The target is an Rrf2 family transcriptional regulator from unclassified candidate division Zixibacteria, possibly a single domain of it.

Target sequence: MQFTRKGDYALRAMVYLADSQNSSTHTIDEISRNSKVPRHFLAKILKDLTRANLLIAVKGARGGYRLSRQASEISLLEVIEATIGQIALNLCNEGVDRCPDSETCGLYPVWDQASTAVKNIFGQTKLSSLKSK

Starting minibinder: NHSEESSREDIDIILSFLESLADRMEREGMSERAAAEELEIFLMFPEDDVRRDPDASELLRELLRRLRRMIRRGEVIPRGLRSIAREFRRRQ

A model of the two together, with the target as the first chain:
Amino acid sequence: MQFTRKGDYALRAMVYLADSQNSSTHTIDEISRNSKVPRHFLAKILKDLTRANLLIAVKGARGGYRLSRQASEISLLEVIEATIGQIALNLCNEGVDRCPDSETCGLYPVWDQASTAVKNIFGQTKLSSLKSK
Amino acid sequence: NHSEESSREDIDIILSFLESLADRMEREGMSERAAAEELEIFLMFPEDDVRRDPDASELLRELLRRLRRMIRRGEVIPRGLRSIAREFRRRQ
């Protein structure tokens, strides 16, 4: 797996929001400044996270974004997959029809095992266990 | 219908980025090469979403194609960015 800029920015934004209290909303400008994610990249990321039900977007003068659930209930895997899709270390792990030799490939089980291990690490890590510093 | 609303939101985000990029080129003296690099990095976000969503609107697909063509021709300049933004705001 290669960590993309989109995934990195999404994690930074979510760690900031997890470090804040869930009951308040934060504007995109507040999130951008505090997570150090450029605003225009953040706009697309926040949309993706909202579509995945990890954030709630609140409209109006006091609007902004807040976590949809407690930070202890949101895994890093959820955040990564909401923004960059399923983790796959190679094309074969995106589905058997993406790799023409998948049924006979001696390497496929090794790639599958590695991809699963990465997903387990991110899936076991909750936002609440991280600190923004 | 949901896909059309999502595509409209993506278009708005892209057009705001184009306008901001043009402003920074003029105000901060950002080179055409630097602007093209930033645009290319930014486009990866909506392009990835369109690849995963067969229902993304044709207007969004056309916008992405136009911007990629602009990058390929080395024509990322403020006038061009603003022209595309104006055109697609009207068509939306």

All structures and binding effects described here are computational predictions, not measurements.

Swapped into the starting design, which is the first baseline, I13L is predicted to impair binding. The edit moves a branch of a hydrophobic side chain in the binder's first helix. Neither version is placed reliably on the target, so no contact explains the decline.

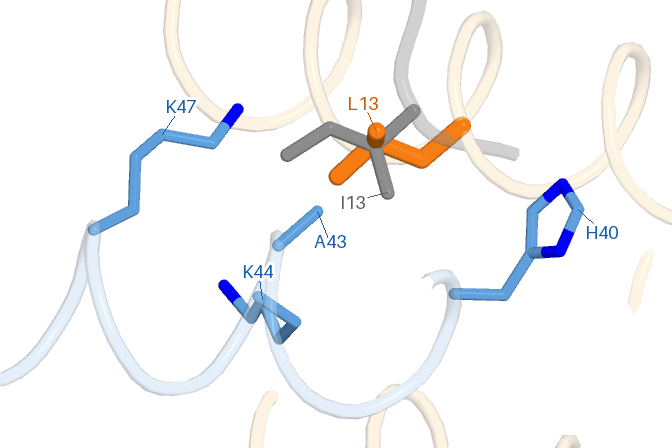
I13L near target H40, A43, K44 and K47, with the old side chain in gray, the new one in orange and target residues in blue. These views use one predicted model apiece and draw its polar contacts as dashes; the text goes by what most predictions agree on, which may be fewer bonds.

Due to F45Q, the modelled interaction is undermined. A polar amide replaces an aromatic ring in the binder's second helix. The docking is uncertain before and after, so the result cannot be traced to a lost contact.

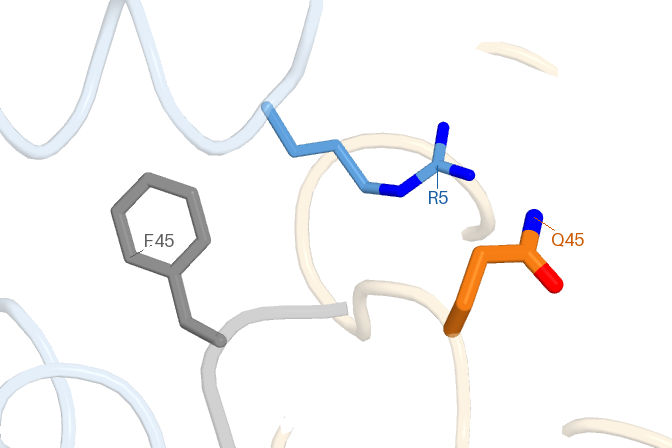
F45Q near target R5, with the old binder laid onto the new pose.

S6K vs. the baseline: weaker predicted binding. The first helix trades a small hydroxyl for a long, positive side chain. The binder still has no dependable orientation, which leaves the cause open.

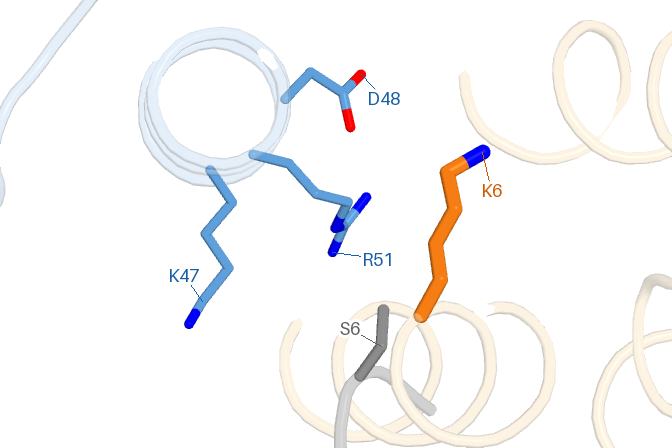
S6K near target K47, D48 and R51.

Checked in silico, D10Y looks like a downgrade. It exchanges an acid on the first helix for a bulky aromatic, and again neither model is certain enough to say why that hurts.

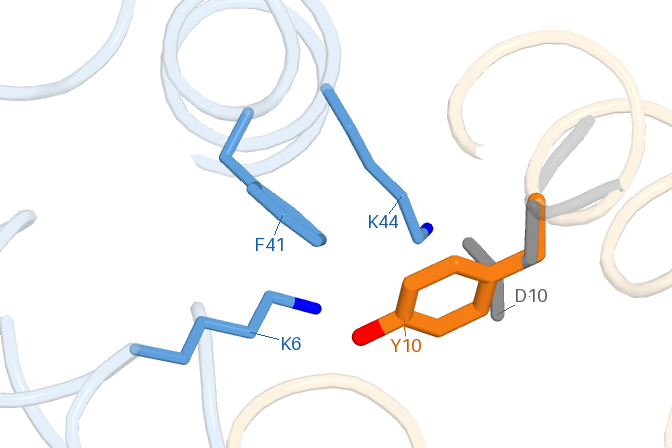
D10Y near target K6, F41 and K44, with the old binder laid onto the new pose.

If you make I13F+I41E+F45Y, predicted binding goes down. This mutant adds a ring to the first helix and a charge and a hydroxyl to the second. Its placement is also unresolved, and the edits cannot be judged separately. The starting design remains the baseline.

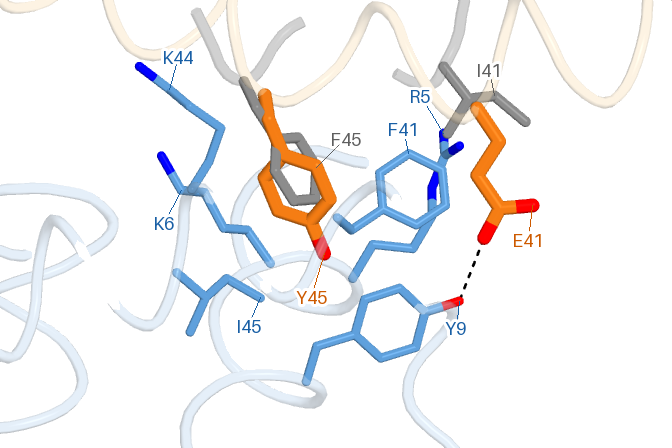
F45Y and I41E near target R5, K6, Y9, F41, K44 and I45.

Swapped into the baseline, R27F+E38D+P46F boosts predicted binding by a wide margin. The binder now docks in a defined way. In its second helix, F46 rests against target K44 and D38 grazes target H40 and F41, while F27 in the first helix makes no lasting contact with the target.

A phenyl ring suits the hydrocarbon stem of a lysine, and removing proline may also steady the helix. That makes P46F a plausible contributor, though the edits arrive together and share the credit. All three carry forward as the new baseline.

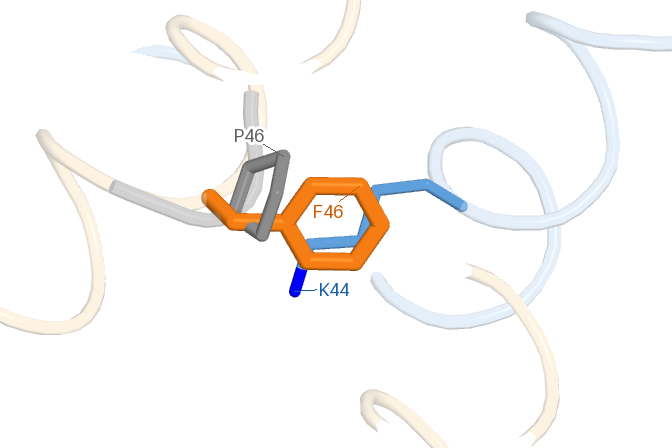
P46F beside target K44.

Due to I13V+F42H+F45L, the predicted interaction is severely undermined, and the defined docking disappears. In the baseline, binder I13 sits against target A43, and binder F42 against target F41. Binder F45 nestles among target K6, Y9, F41, K44 and I45, with a backbone hydrogen bond to K6. Each replacement is smaller or more polar, so the mutant probably gives up too much nonpolar surface.

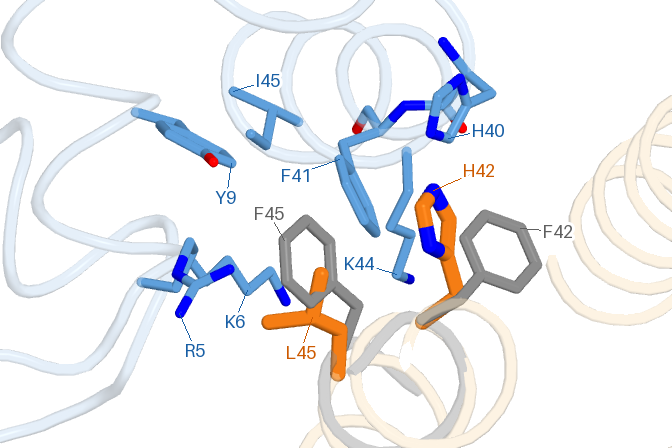
F45L and F42H laid onto the earlier design's pose, near target R5, K6, Y9, H40, F41, K44 and I45.

F17G vs. the baseline: stronger in the prediction. The ring on the binder's first helix leans on target H40, whereas glycine only brushes it. In exchange, binder D38 gains a hydrogen bond to H40, and binder D10 and I13 settle against target K47.

Glycine usually costs a helix some stability, but here removing the ring may let both helices seat more closely. A contact is not necessarily useful just because it exists. F17G joins the baseline.

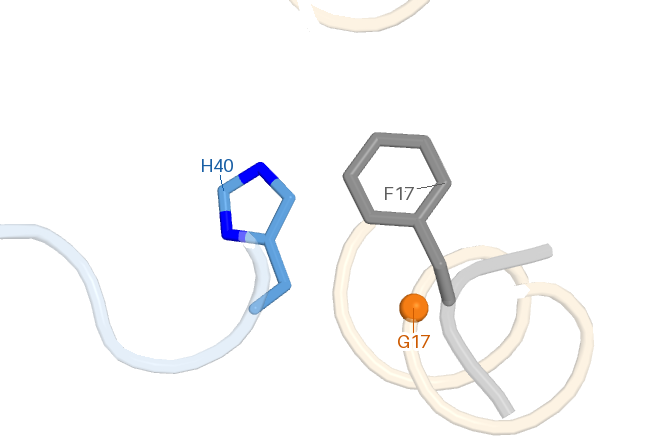
F17G beside target H40.

In silico, I13L+I41V+F45R looks like a major downgrade, leaving no trustworthy docking. Baseline I13 lies across target A43, K44 and K47, and baseline I41 covers target R5 and F41. The edits at those positions are conservative. The likelier culprit is F45R, which puts a positive charge where the ring meets target R5, K6 and K44, although this mutant does not isolate it.

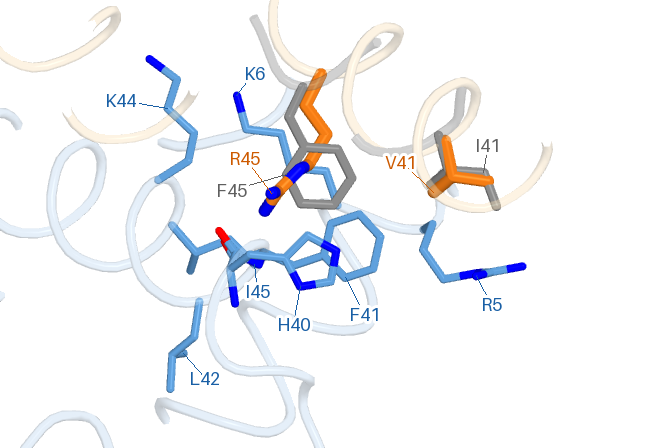
F45R and I41V laid onto the earlier design's pose, near target R5, K6, H40, F41, L42, K44 and I45.

If you make D48G in the binder, predicted binding stays about where it is. This second-helix position has no persistent target contact as either aspartate or glycine, which fits the lack of effect. The edit is not kept.

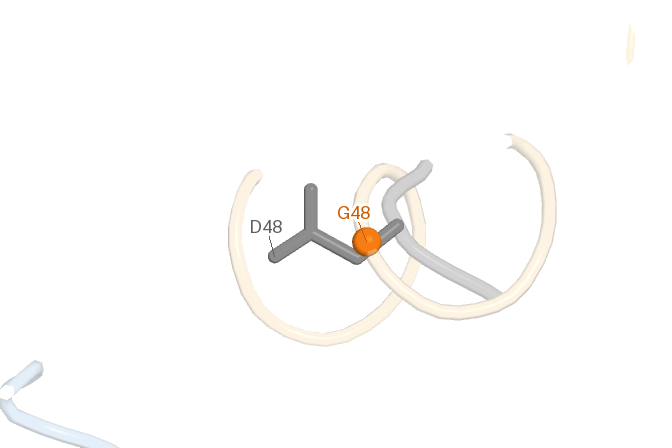
Binder edit D48G, with no target residue close enough to draw.

Swapped into the baseline, I41L does not appreciably alter predicted binding. Leucine covers target R5 and F41 just as isoleucine does, and binder D38 gains some packing against target F41. Either of these similarly sized hydrophobes seems to serve. The baseline keeps I41.

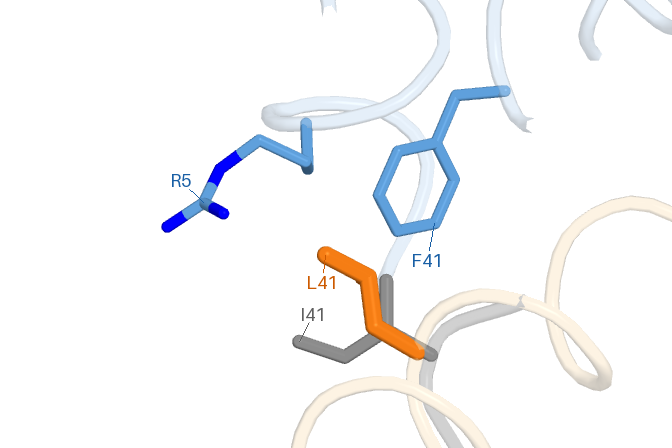
I41L beside target R5 and F41.

Due to F45L+F46K+R52V, the modelled interaction is badly weakened and the binder's placement becomes uncertain. All three edits lie in the second helix. Binder R52 only skims target T83, I84 and G85, so losing the rings probably matters more. Leucine offers less surface to the patch around target Y9 and F41, and K46 would bring a like charge to target K44.

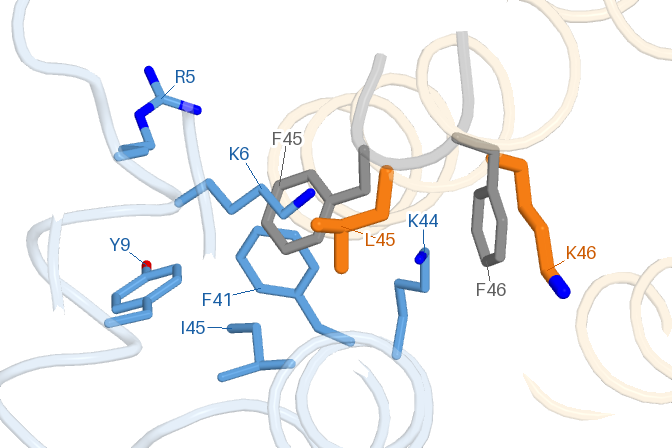
F45L and F46K near target R5, K6, Y9, F41, K44 and I45.

D10E+R24V+F46Y vs. the baseline: far weaker predicted binding, with no reliable docking. In the baseline, binder D10 forms salt bridges with target K44 and K47, R24 on the same helix just reaches target H40, and F46 lies on target K44. Glutamate preserves the charge, valine shortens a marginal contact, and tyrosine adds only a hydroxyl. The old contacts do not readily explain so large a loss.

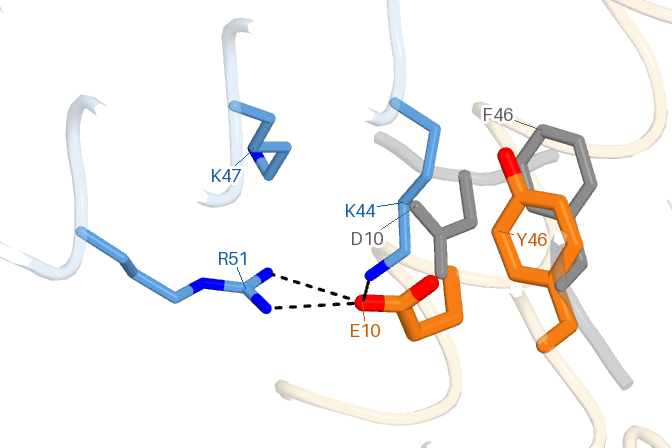
D10E and F46Y near target K44, K47 and R51.

Checked computationally, D10E+D49E+R52S looks like a wash. Binder E10 keeps the salt bridges to target K44 and K47, though it nears the like charge of target D48. On the second helix, E49 keeps the bridge to target K44 and swaps target K6 for target R51. Binder S52 no longer reaches the target, and binder S6 loses hydrogen bonds to target K47 and R51.

Both acidic positions seem to accept a longer side chain, which shifts suspicion for the previous mutant toward F46Y or R24V. The baseline is unchanged.

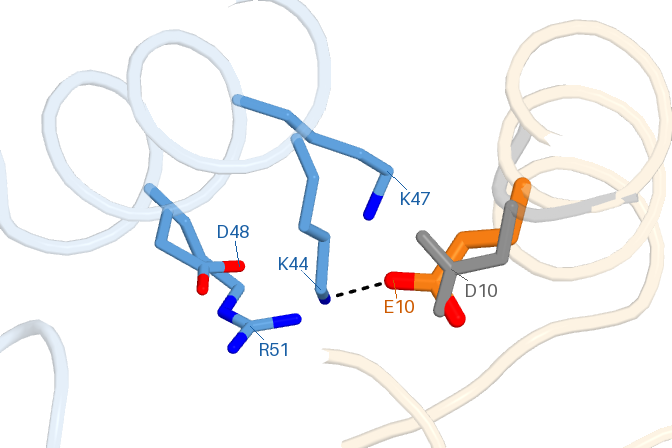
D10E near target K44, K47, D48 and R51.

If you make I41A+F42W+F45W, predicted binding drops. Binder A41 loses target F41 and scarcely reaches target R5. W42 retains its packing on target H40 and F41 and adds a hydrogen bond to the H40 backbone. W45 still meets target K6, F41, K44 and I45, but loses R5, Y9 and the hydrogen bond to K6.

Elsewhere, binder I13 slips off target K44 and binder D49 loses its bridge to target K6. The larger rings apparently preserve docking without reproducing the fit, though the shortened residue 41 may be just as responsible.

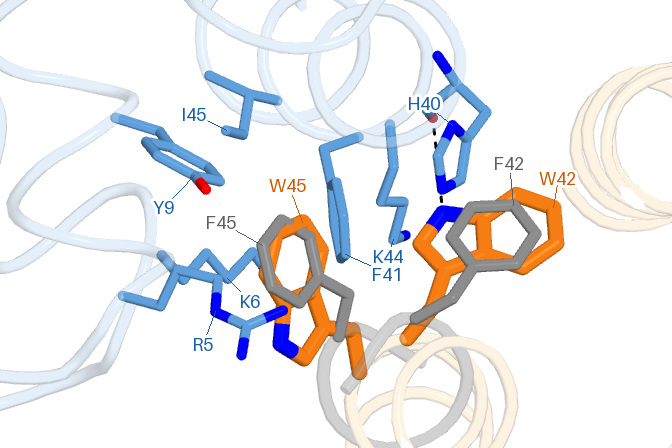
F45W and F42W near target R5, K6, Y9, H40, F41, K44 and I45.

Introduced into the baseline, H2D leaves predicted binding essentially unchanged. At the start of the first helix, histidine only grazes target R51, while aspartate forms a salt bridge and a backbone hydrogen bond with it. Binder E9 also pairs with that arginine, but binder S6 loses its hydrogen bond to it. The gains may be offset, or too exposed to water to count for much. H2D is not carried forward.

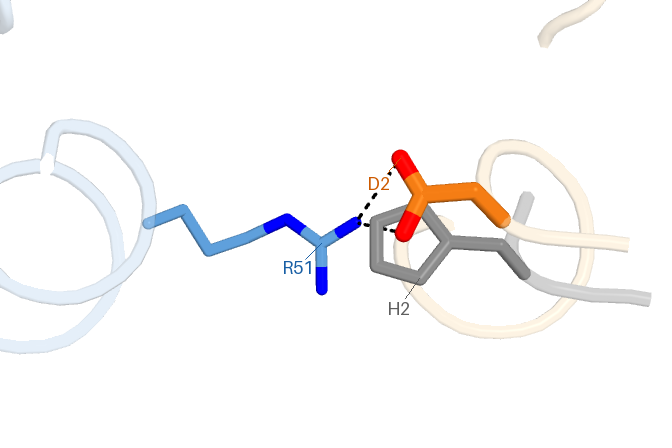
H2D beside target R51.

Due to D10E+R24K+D49S, the predicted interaction is weakened. Binder E10 again bridges target K44 and K47, and K24 grazes target H40 as arginine does. S49, however, offers only a hydrogen bond to target K44 in place of salt bridges to K6 and K44. Binder R52 also comes near the like charge of target K6.

Binder E9 gains a bridge to target K47, while binder S6 loses its backbone hydrogen bond there. Since D10E is tolerated alongside an acidic residue 49, losing that acid is the likeliest cause.

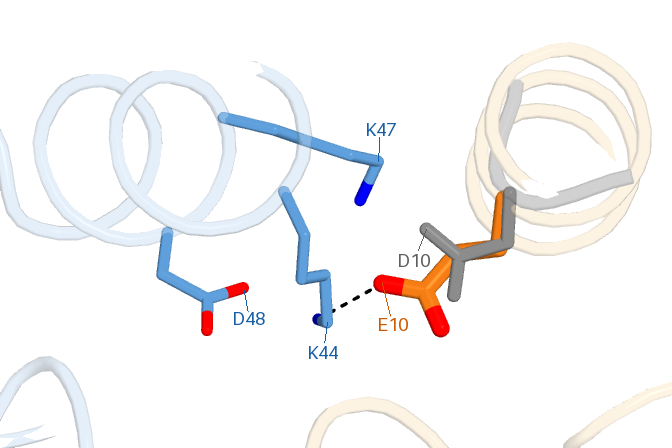
D10E near target K44, K47 and D48.

S83A vs. the baseline: about equivalent in the prediction. The position lies in the binder's fourth helix, and neither residue holds a contact with the target, so the hydroxyl appears irrelevant to the interface. The baseline retains serine.

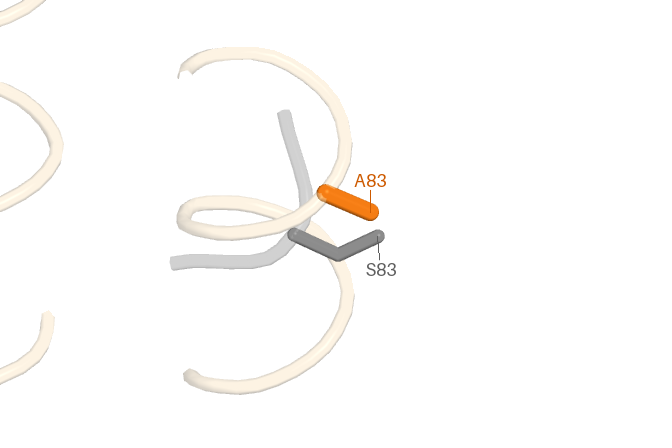
Binder edit S83A, with no target residue near enough to draw.

Tested in silico, F46M looks like a steep downgrade. Methionine still lies against target K44, but binder F45 loses its backbone hydrogen bond to target K6, and binder D10 loses its packing on target K47. A new salt bridge from binder E9 to K47 does not compensate. This lone edit shows that residue 46 matters, perhaps because a flat, rigid ring holds the neighbouring contacts in register better than a flexible chain can.

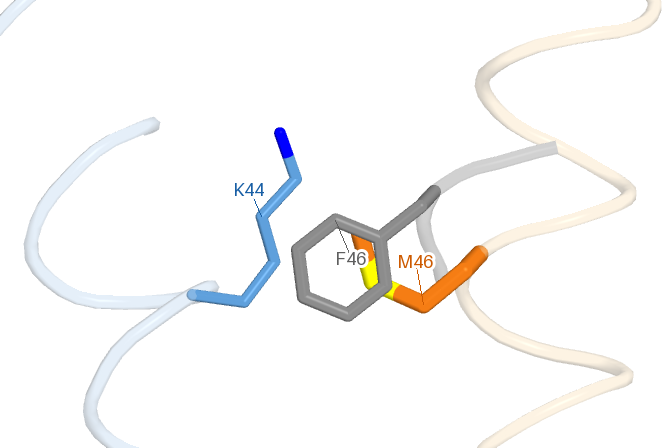
F46M beside target K44.

The best design overall is the starting sequence with F17G+R27F+E38D+P46F. It has a confidently modelled interface and far better predicted binding than the start.

Final sequence: NHSEESSREDIDIILSGLESLADRMEFEGMSERAAAEDLEIFLMFFEDDVRRDPDASELLRELLRRLRRMIRRGEVIPRGLRSIAREFRRRQ

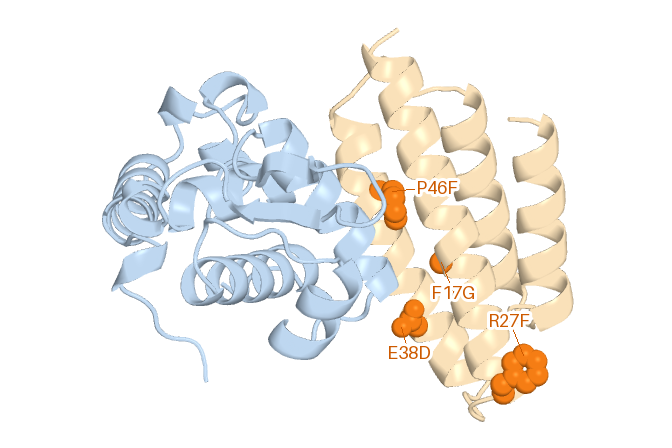
The final complex, with the target in pale blue, the binder in pale orange and side chains that differ from the start as orange spheres.

The predictions favor a binder that lays nonpolar side chains on the target's helical surface around Y9, F41, K44 and I45 and places acids beside its lysines. The binder's second helix carries the core. F45 has the broadest reach, F42 covers target H40 and F41, and F46 rests on target K44. Phenylalanine is the favored residue at all three, with the most direct evidence at 46. Position 41 takes isoleucine or leucine.

Around that core, the models favor aspartate or glutamate at binder positions 10 and 49, flanking target K44. Binder I13 spans target A43, K44 and K47, binder E9 rests on K47, and binder S6 hydrogen-bonds to target K47 and R51. Glycine is preferred to phenylalanine at binder position 17, where it appears to let D38 hydrogen-bond to target H40.

The predictions argue against methionine at binder position 46. Less directly, because the evidence comes from combined edits, they argue against shrinking or enlarging the core rings, putting positive charge at 45 or 46, trimming 41 to alanine, and neutralizing 49. An extra salt bridge at the binder's N-terminus and the edits at its noncontacting positions 48 and 83 bring no predicted gain.